# Recognising a strand edge and its nonpolar flanks on an azoreductase

An exposed β-strand poses a double chemical problem. Its backbone needs hydrogen-bond partners in the right register, while the nonpolar side chains around it need cover from water. The target here, an FMN-dependent NADH-azoreductase from Amycolatopsis sp., offers such a strand, flanked by helices and loops. The binder is a 68-residue miniprotein.

Target sequence, possibly a single domain of the enzyme: MMHLLHIDSSIQGNRSVTRKLTARAADVWRTAHPRGTFTYRDLGTNPVPHLDAITGPARLLPAEQHDSAQAASWALSEELVNEIKAADTVLLGLPLYNFGPPSSVKAWVDHLIASGLSV

Starting binder: MSKKEFFVVLEGEKTYLLKGTIDDDDDDDFLLKMDIEIPEDKVDFELYFKNPKTGKEKVLRFKAEELN

A model of the two together, with the target as the first chain:
């Protein structure tokens, strides 16, 4: 069974070029895979919290030693990794602001990197 | 062998569709690193996957097509 992970990251709503184009691409994908499933994540409207001095080091601790903020951050990292692992196709809308990806995309990437440091 | 496709709709001064494919046969976690370079008249976009335990790397280079 084919699975699509569709990620938008624009801070603009209906005027976003990337939102319009990824929506069209997702429709094409679903037409090609009528029995497929999908996950949608909007980093523009629901940004991933950045790792900080408390949540960043959580990857070095056993889960039973996490405080509540670390446990929530770690669970989010696991969710994001599992979304990618489950997908056969990843579709990412990436508007560039000031010569780089949006800060929300950077935060999303940082969570993926941190989970890759597990014991 | 399983394959994972990546499509990126990249909007800068111009809009591009970037397509890449990676073979993902390992069960190990991989580190994702996004490295975007935009020279004056082209887009280079690579995703780096690194296994932190073995040091193995996979690199996905995208083929860009301008949408105009």
């Amino acid at each position: 069974m084919m699975h699509l992970l569709h990620i938008d990251s624009s801070i603009q709503g209906n005027r976003s070029v990337t939102r319009k184009l990824t929506a069209r691409a997702a429709d094409v994908w679903r037409t090609a895979h009528p029995r497929g499933t999908f996950t949608y994540r909007d980093l523009g409207t629901n940004p991933v919290p950045h790792l900080d001095a408390i949540t960043g080091p959580a990857r070095l601790l056993p889960a039973e030693q996490h405080d509540s903020a670390q446990a929530a951050s770690w669970a989010l990292s696991e969710e994001l990794v599992n979304e990618i692992k489950a997908a056969d196709t990843v579709l990412l809308g990436l508007p560039l602001y000031n010569f780089g990806p949006p800060s929300s995309v950077k935060a999303w990437v940082d969570h993926l990197i941190a989970s890759g440091l597990s014991v | 062998m399983s394959k994972k496709e990546f499509f990126v709709v990249l909007e800068g001064e111009k809009t591009y569709l970037l397509k890449g494919t990676i073979d993902d046969d390992d069960d190990d976690d991989f580190l994702l690193k996004m490295d975007i370079e935009i020279p004056e008249d082209k887009v280079d976009f690579e995703l780096y996957f690194k296994n932190p335990k073995t040091g193995k790397e996979k690199v996905l280079r995208f083929k860009a097509e301008e949408l105009n």

All structures and effects described here are computed predictions, and none has been checked by experiment.

The binder's first strand pairs with the target's backbone from Asp88 to Leu96, and its third strand lies against the target's surface from Pro101 to Gly116. Each mutant is compared with the template, meaning the best design so far. Mutations are always in the binder.

## 1. Aspartate 24 to isoleucine

Asp24 lies in the binder's second strand and has no steady contact with the target. Replacing it is predicted to be beneficial, and the mutant becomes the template. Ile24 makes no steady contact either, but binder Phe30 now packs against target Val81 and Lys85. The effect may be indirect, since isoleucine suits a strand and removes a charge from a run of aspartates.

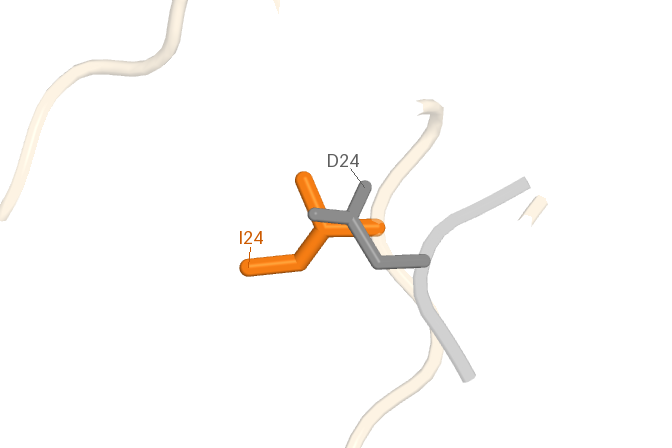
Aspartate 24 to isoleucine, with the old side chain gray and the new one orange; target residues, blue in the close-ups, are too distant to appear here. Only one of the repeated predictions is pictured each time, with dashes for its possible hydrogen bonds; the text counts only contacts that most of the models share.

## 2. Leucine 32 to threonine and proline 52 to lysine

Leu32, in the third strand, rests on target Leu112, and the loop residue Pro52 on target Gly116. The pair is predicted to be neutral, so the template stays. Thr32 only grazes target Ile113, Lys52 finds no steady partner, and binder Asp29 loses its salt bridge to target Lys85. These contacts appear dispensable, unless something unseen offsets their loss.

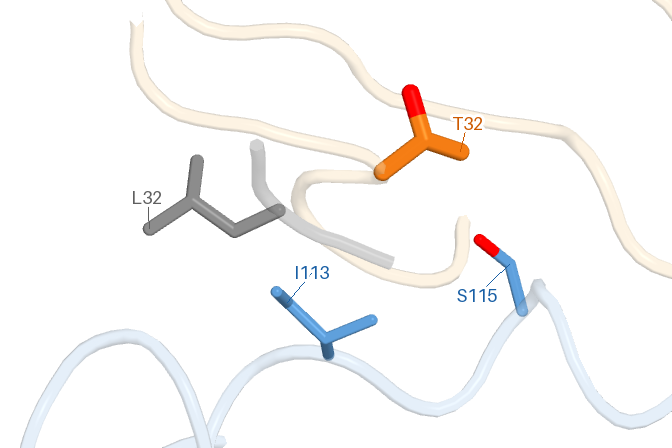
Leucine 32 to threonine near target Ile113 and Ser115, with the old binder laid onto the new pose.

## 3. Aspartate 28 to asparagine

From a binder loop, Asp28 makes a backbone hydrogen bond to target Lys85. The modelled interface deteriorates with this mutation, which is dropped. Asn28 scarcely reaches the lysine. As the two side chains are similar in size, the negative charge may be what holds the loop near this positive residue.

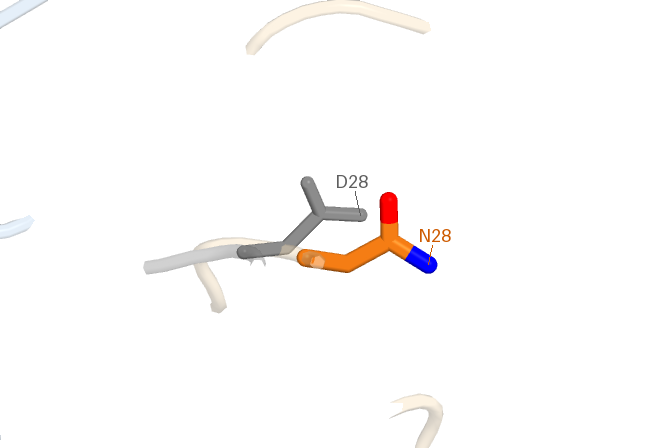
Aspartate 28 to asparagine, with no target residue near enough to draw.

## 4. Phenylalanine 45 to glutamate and proline 52 to aspartate

Phe45, in the fourth strand, packs against target Leu94, while Pro52 touches target Gly116. This mutant is predicted to impair binding severely. The pose shifts, and although Asp52 hydrogen-bonds to target Ser118, Glu45 has no steady contact. Trading an aromatic ring for a charge beside a leucine is a plausible cause, but the mutations are not tested separately.

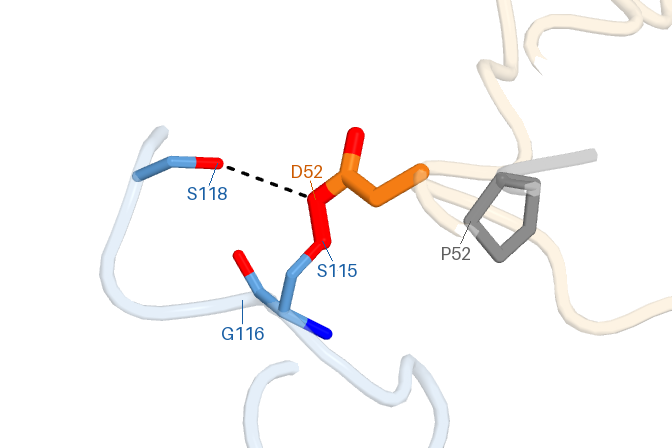
Proline 52 to aspartate near target Ser115, Gly116 and Ser118, with the old binder laid onto the new pose.

## 5. Glutamate 11 to glutamine

Glu11 pairs through its backbone with target Leu94 and Leu96 and leans on target Val17. The mutation is predicted to be neutral and is not kept. Gln11 preserves these interactions and also touches target Thr18, suggesting that the charge matters little here.

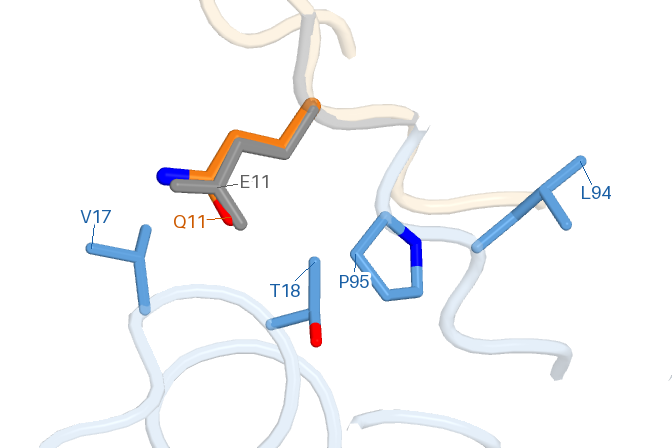
Glutamate 11 to glutamine beside target Val17, Thr18, Leu94 and Pro95.

## 6. Glutamate 13 to arginine and methionine 34 to isoleucine

Glu13 sits in a loop without a steady partner, whereas Met34 covers the target's helical Val105 and Val109. Together the mutations are predicted to be deleterious. Arg13 remains unengaged, Ile34 merely brushes Val105, and binder Phe45 leaves target Leu94. The branched isoleucine probably lacks methionine's reach, though the charge reversal may also contribute.

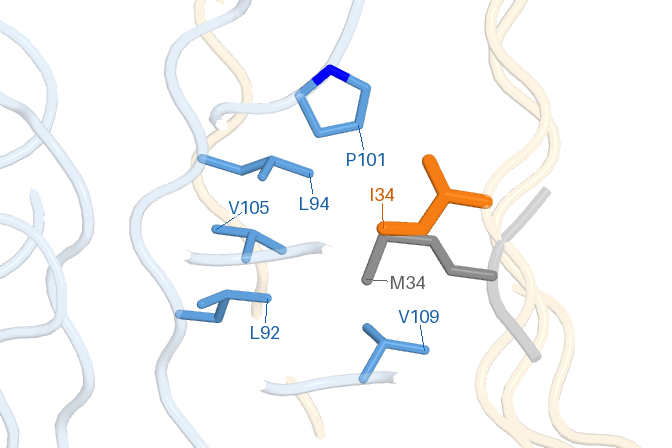
Methionine 34 to isoleucine among target Leu92, Leu94, Pro101, Val105 and Val109.

## 7. Phenylalanine 30 to glycine and lysine 50 to glutamate

Phe30 lies across target Val81, Ile84 and Lys85, and Lys50 has no steady target contact. Here the modelled interface deteriorates sharply. Gly30 retains only a glancing contact with target Ser115, and Glu50 gains none. Glycine removes a broad nonpolar surface and may loosen the third strand, although its effect cannot be separated from that of Glu50.

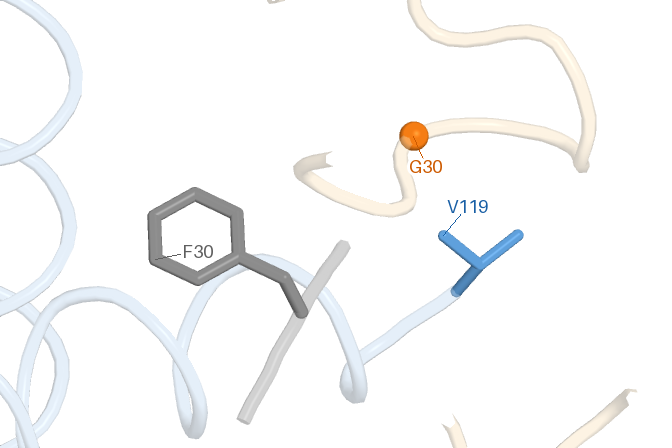
Phenylalanine 30 to glycine near target Val119, with the old binder laid onto the new pose.

## 8. Glutamate 5 to asparagine and glutamate 11 to glycine

Both residues belong to the paired strand. Glu5 makes backbone bonds to target Asp88 and Val90, and Glu11 to target Leu94 and Leu96, while also touching Val17. The mutant is predicted to impair binding. The backbone bonds survive and Asn5 adds contact with target Thr89, but Gly11 cannot reach Val17. That loss may be responsible, as may the modest strand-forming tendency of both new residues.

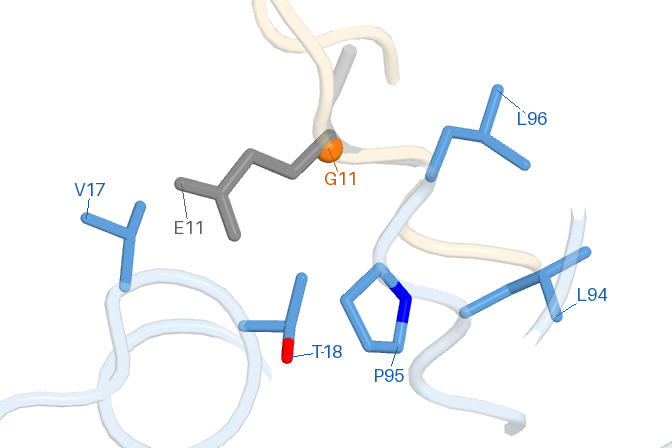
Glutamate 11 to glycine beside target Val17, Thr18, Leu94, Pro95 and Leu96.

## 9. Glutamate 5 to lysine and leucine 32 to threonine

Glu5 pairs with target Asp88 and Val90, and Leu32 packs against target Leu112. The modelled interface improves, and both mutations enter the template. Lys5 keeps the backbone bonds. Thr32 only skims target Ile113, but binder Leu31 takes over Leu112, and binder Phe30 moves from target Val81 toward Gly116. Lysine may relieve repulsion from Asp88, though no salt bridge to it appears. Thr32 also occurs in the neutral second mutant, which hints at a role for Lys5 without isolating it.

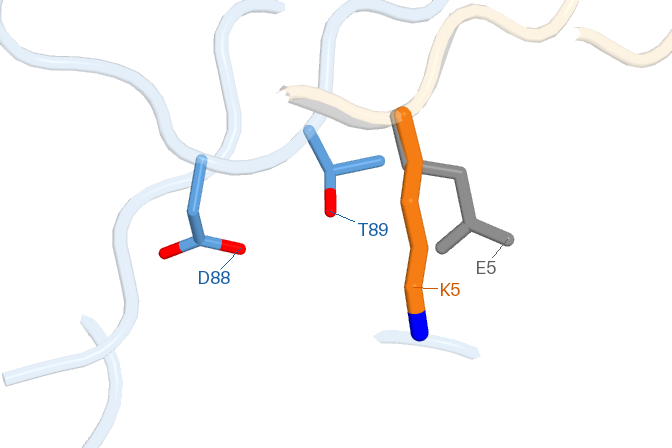
Glutamate 5 to lysine beside target Asp88 and Thr89.

## 10. Valine 9 to methionine

Val9 pairs with target Leu92 and Leu94 and fits against Thr18, Leu21 and Thr22 of a target helix. This single mutation is predicted to be strongly deleterious. Met9 keeps the backbone bonds but exchanges Thr18 for target Leu91. The space between helix and strand apparently suits a compact, branched side chain better than a long, flexible one.

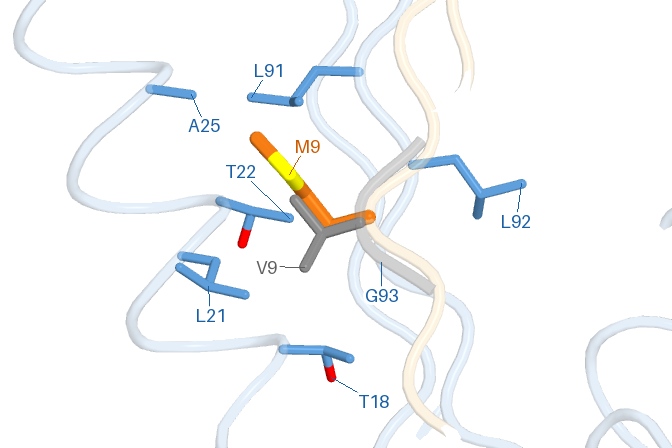
Valine 9 to methionine among target Thr18, Leu21, Thr22 and Leu91.

## 11. Phenylalanine 6 to methionine and aspartate 27 to alanine

Phe6 packs against target Val90, and the loop residue Asp27 lightly touches target Lys85. A large deterioration of the modelled interface follows. Met6 reaches target Val90 and Leu92, and Ala27 grazes target Gly116, but the pose shifts and binder Phe30 and Leu31 lose target Gly116 and Leu112, respectively. Either the rigid ring or the loop's charge could be helping to seat the binder.

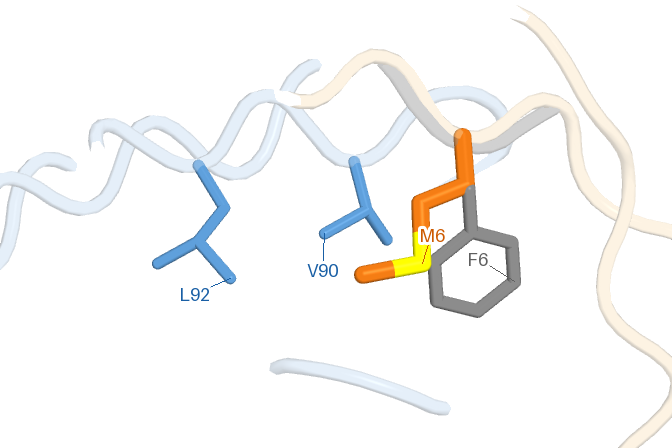
Phenylalanine 6 to methionine beside target Val90 and Leu92.

## 12. Leucine 10 to asparagine

Leu10, in the first strand, rests against target Leu96. The mutation is predicted to impair binding greatly. Asn10 still touches Leu96 and adds a hydrogen bond to the backbone of target Leu94. That bond probably fails to repay the cost of taking a polar amide out of water and placing it between leucines.

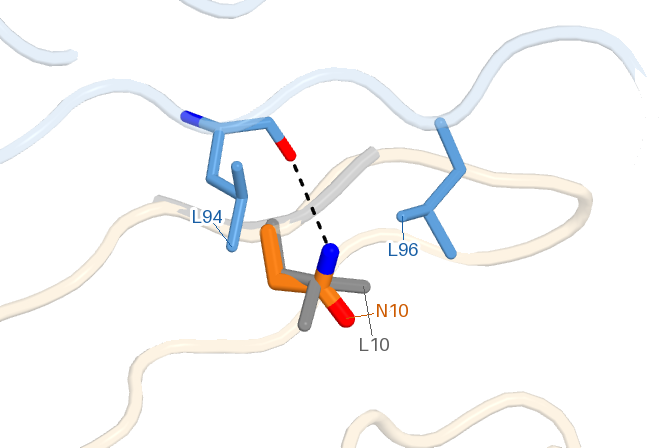
Leucine 10 to asparagine beside target Leu94 and Leu96.

## 13. Proline 39 to lysine and proline 52 to lysine

Neither proline has a steady target contact in the current template. The double mutation is predicted to improve binding and is carried forward. Lys39 stays unengaged, while Lys52 hydrogen-bonds to target Ser118. Binder Ile24 now meets target Val119, and binder Leu10 regains target Leu94. The new bond may help, as may a backbone freed from proline, but Lys52 makes no such bond in the second mutant, so context seems to matter.

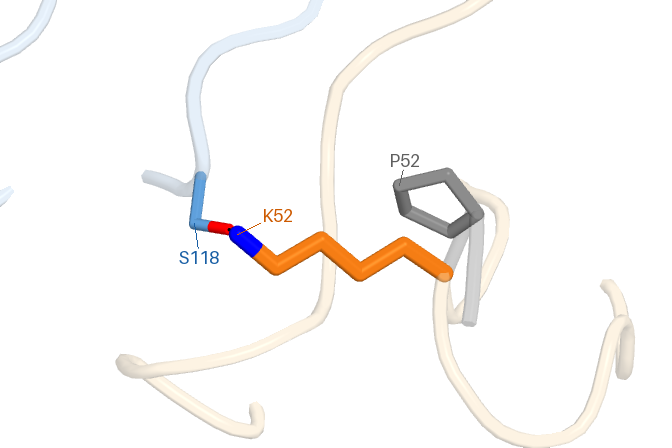
Proline 52 to lysine beside target Ser118.

## 14. Phenylalanine 6 to histidine and leucine 31 to alanine

Phe6 covers target Val90, and Leu31 covers target Leu112 and Ile113. The combination is predicted to be severely deleterious. The mutant has no reliable modelled pose, so its contacts cannot be read. A more polar ring and a shortened side chain may weaken separate nonpolar patches at once.

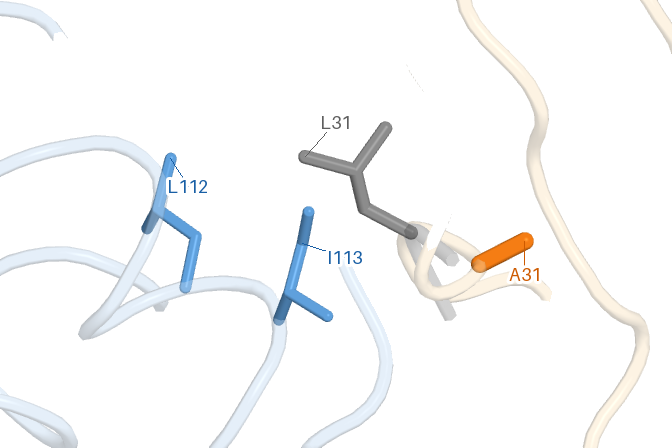
Leucine 31 to alanine near target Leu112 and Ile113, with the mutant laid onto the template's pose.

## 15. Phenylalanine 7 to methionine and leucine 10 to arginine

Phe7 pairs with target Val90 and Leu92 and packs against Thr89, while Leu10 touches target Leu94 and Leu96. The modelled interface deteriorates. Met7 keeps the pairing but turns to target Leu91, and Arg10 still contacts both leucines. A charge in this nonpolar setting may be costly, consistent with the asparagine result, though the lost ring could also matter.

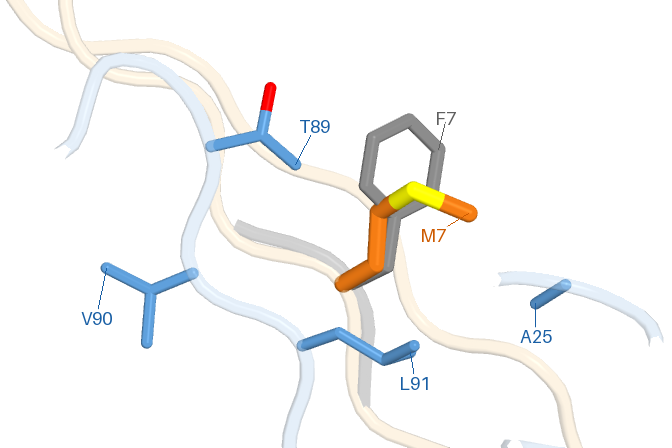
Phenylalanine 7 to methionine among target Ala25, Thr89, Val90 and Leu91.

## 16. Glutamate 11 to glutamine and isoleucine 36 to leucine

Besides its backbone pairing, Glu11 now touches target Val17 and Thr18, and Ile36 rests on target Pro101. The mutations are predicted to be neutral, leaving the template unchanged. Gln11 keeps the pairing and Val17 but lets go of Thr18, and Leu36 still meets Pro101. Both positions seem to accept a replacement of similar size.

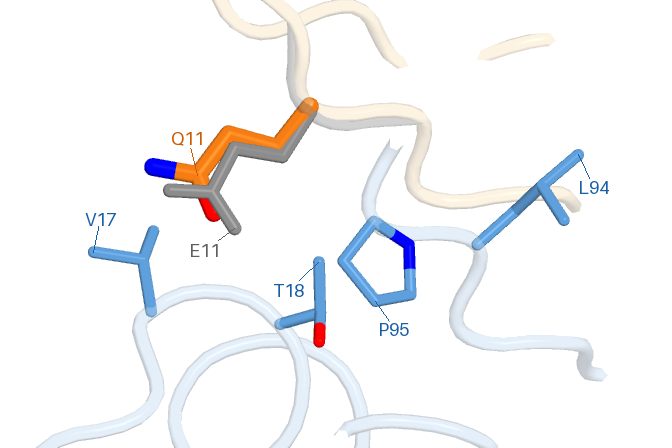
Glutamate 11 to glutamine near target Val17, Thr18, Leu94 and Pro95.

## What this target asks of a binder

The best design is mutant 13, which carries Lys5, Ile24, Thr32, Lys39 and Lys52. Its modelled interface is confident and greatly improved over the start.

Final binder: MSKKKFFVVLEGEKTYLLKGTIDIDDDDDFLTKMDIEIKEDKVDFELYFKNKKTGKEKVLRFKAEELN

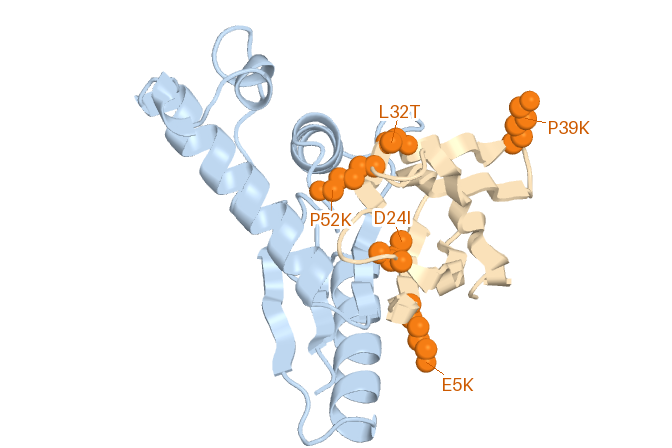
The final complex, with the target pale blue, the binder pale orange and the side chains that differ from the start as orange spheres.

The predictions favor a binder strand, residues 5 to 11, paired with the target's backbone from Asp88 to Leu96. Along it they prefer compact Val9 against the target helix and nonpolar Leu10 beside target Leu94 and Leu96, the preferences best supported by single mutations. Position 11 accepts glutamate or glutamine.

Evidence from paired mutations is less certain, but favors keeping the rings of binder Phe6, Phe7 and Phe30, with Leu31 and Met34 covering the target's Val109, Leu112 and Ile113. Position 36 takes isoleucine or leucine. At the margins, the predictions favor binder Ile24, an acidic residue 28 and, tentatively, Lys5 near target Asp88 and Lys52 near target Ser118.

The changes to avoid are a long side chain at position 9, a polar one at 10 and, probably, glycine at 11 or 30 or a charge at 45. In these models, an added hydrogen bond does not make up for a poorly matched nonpolar surface.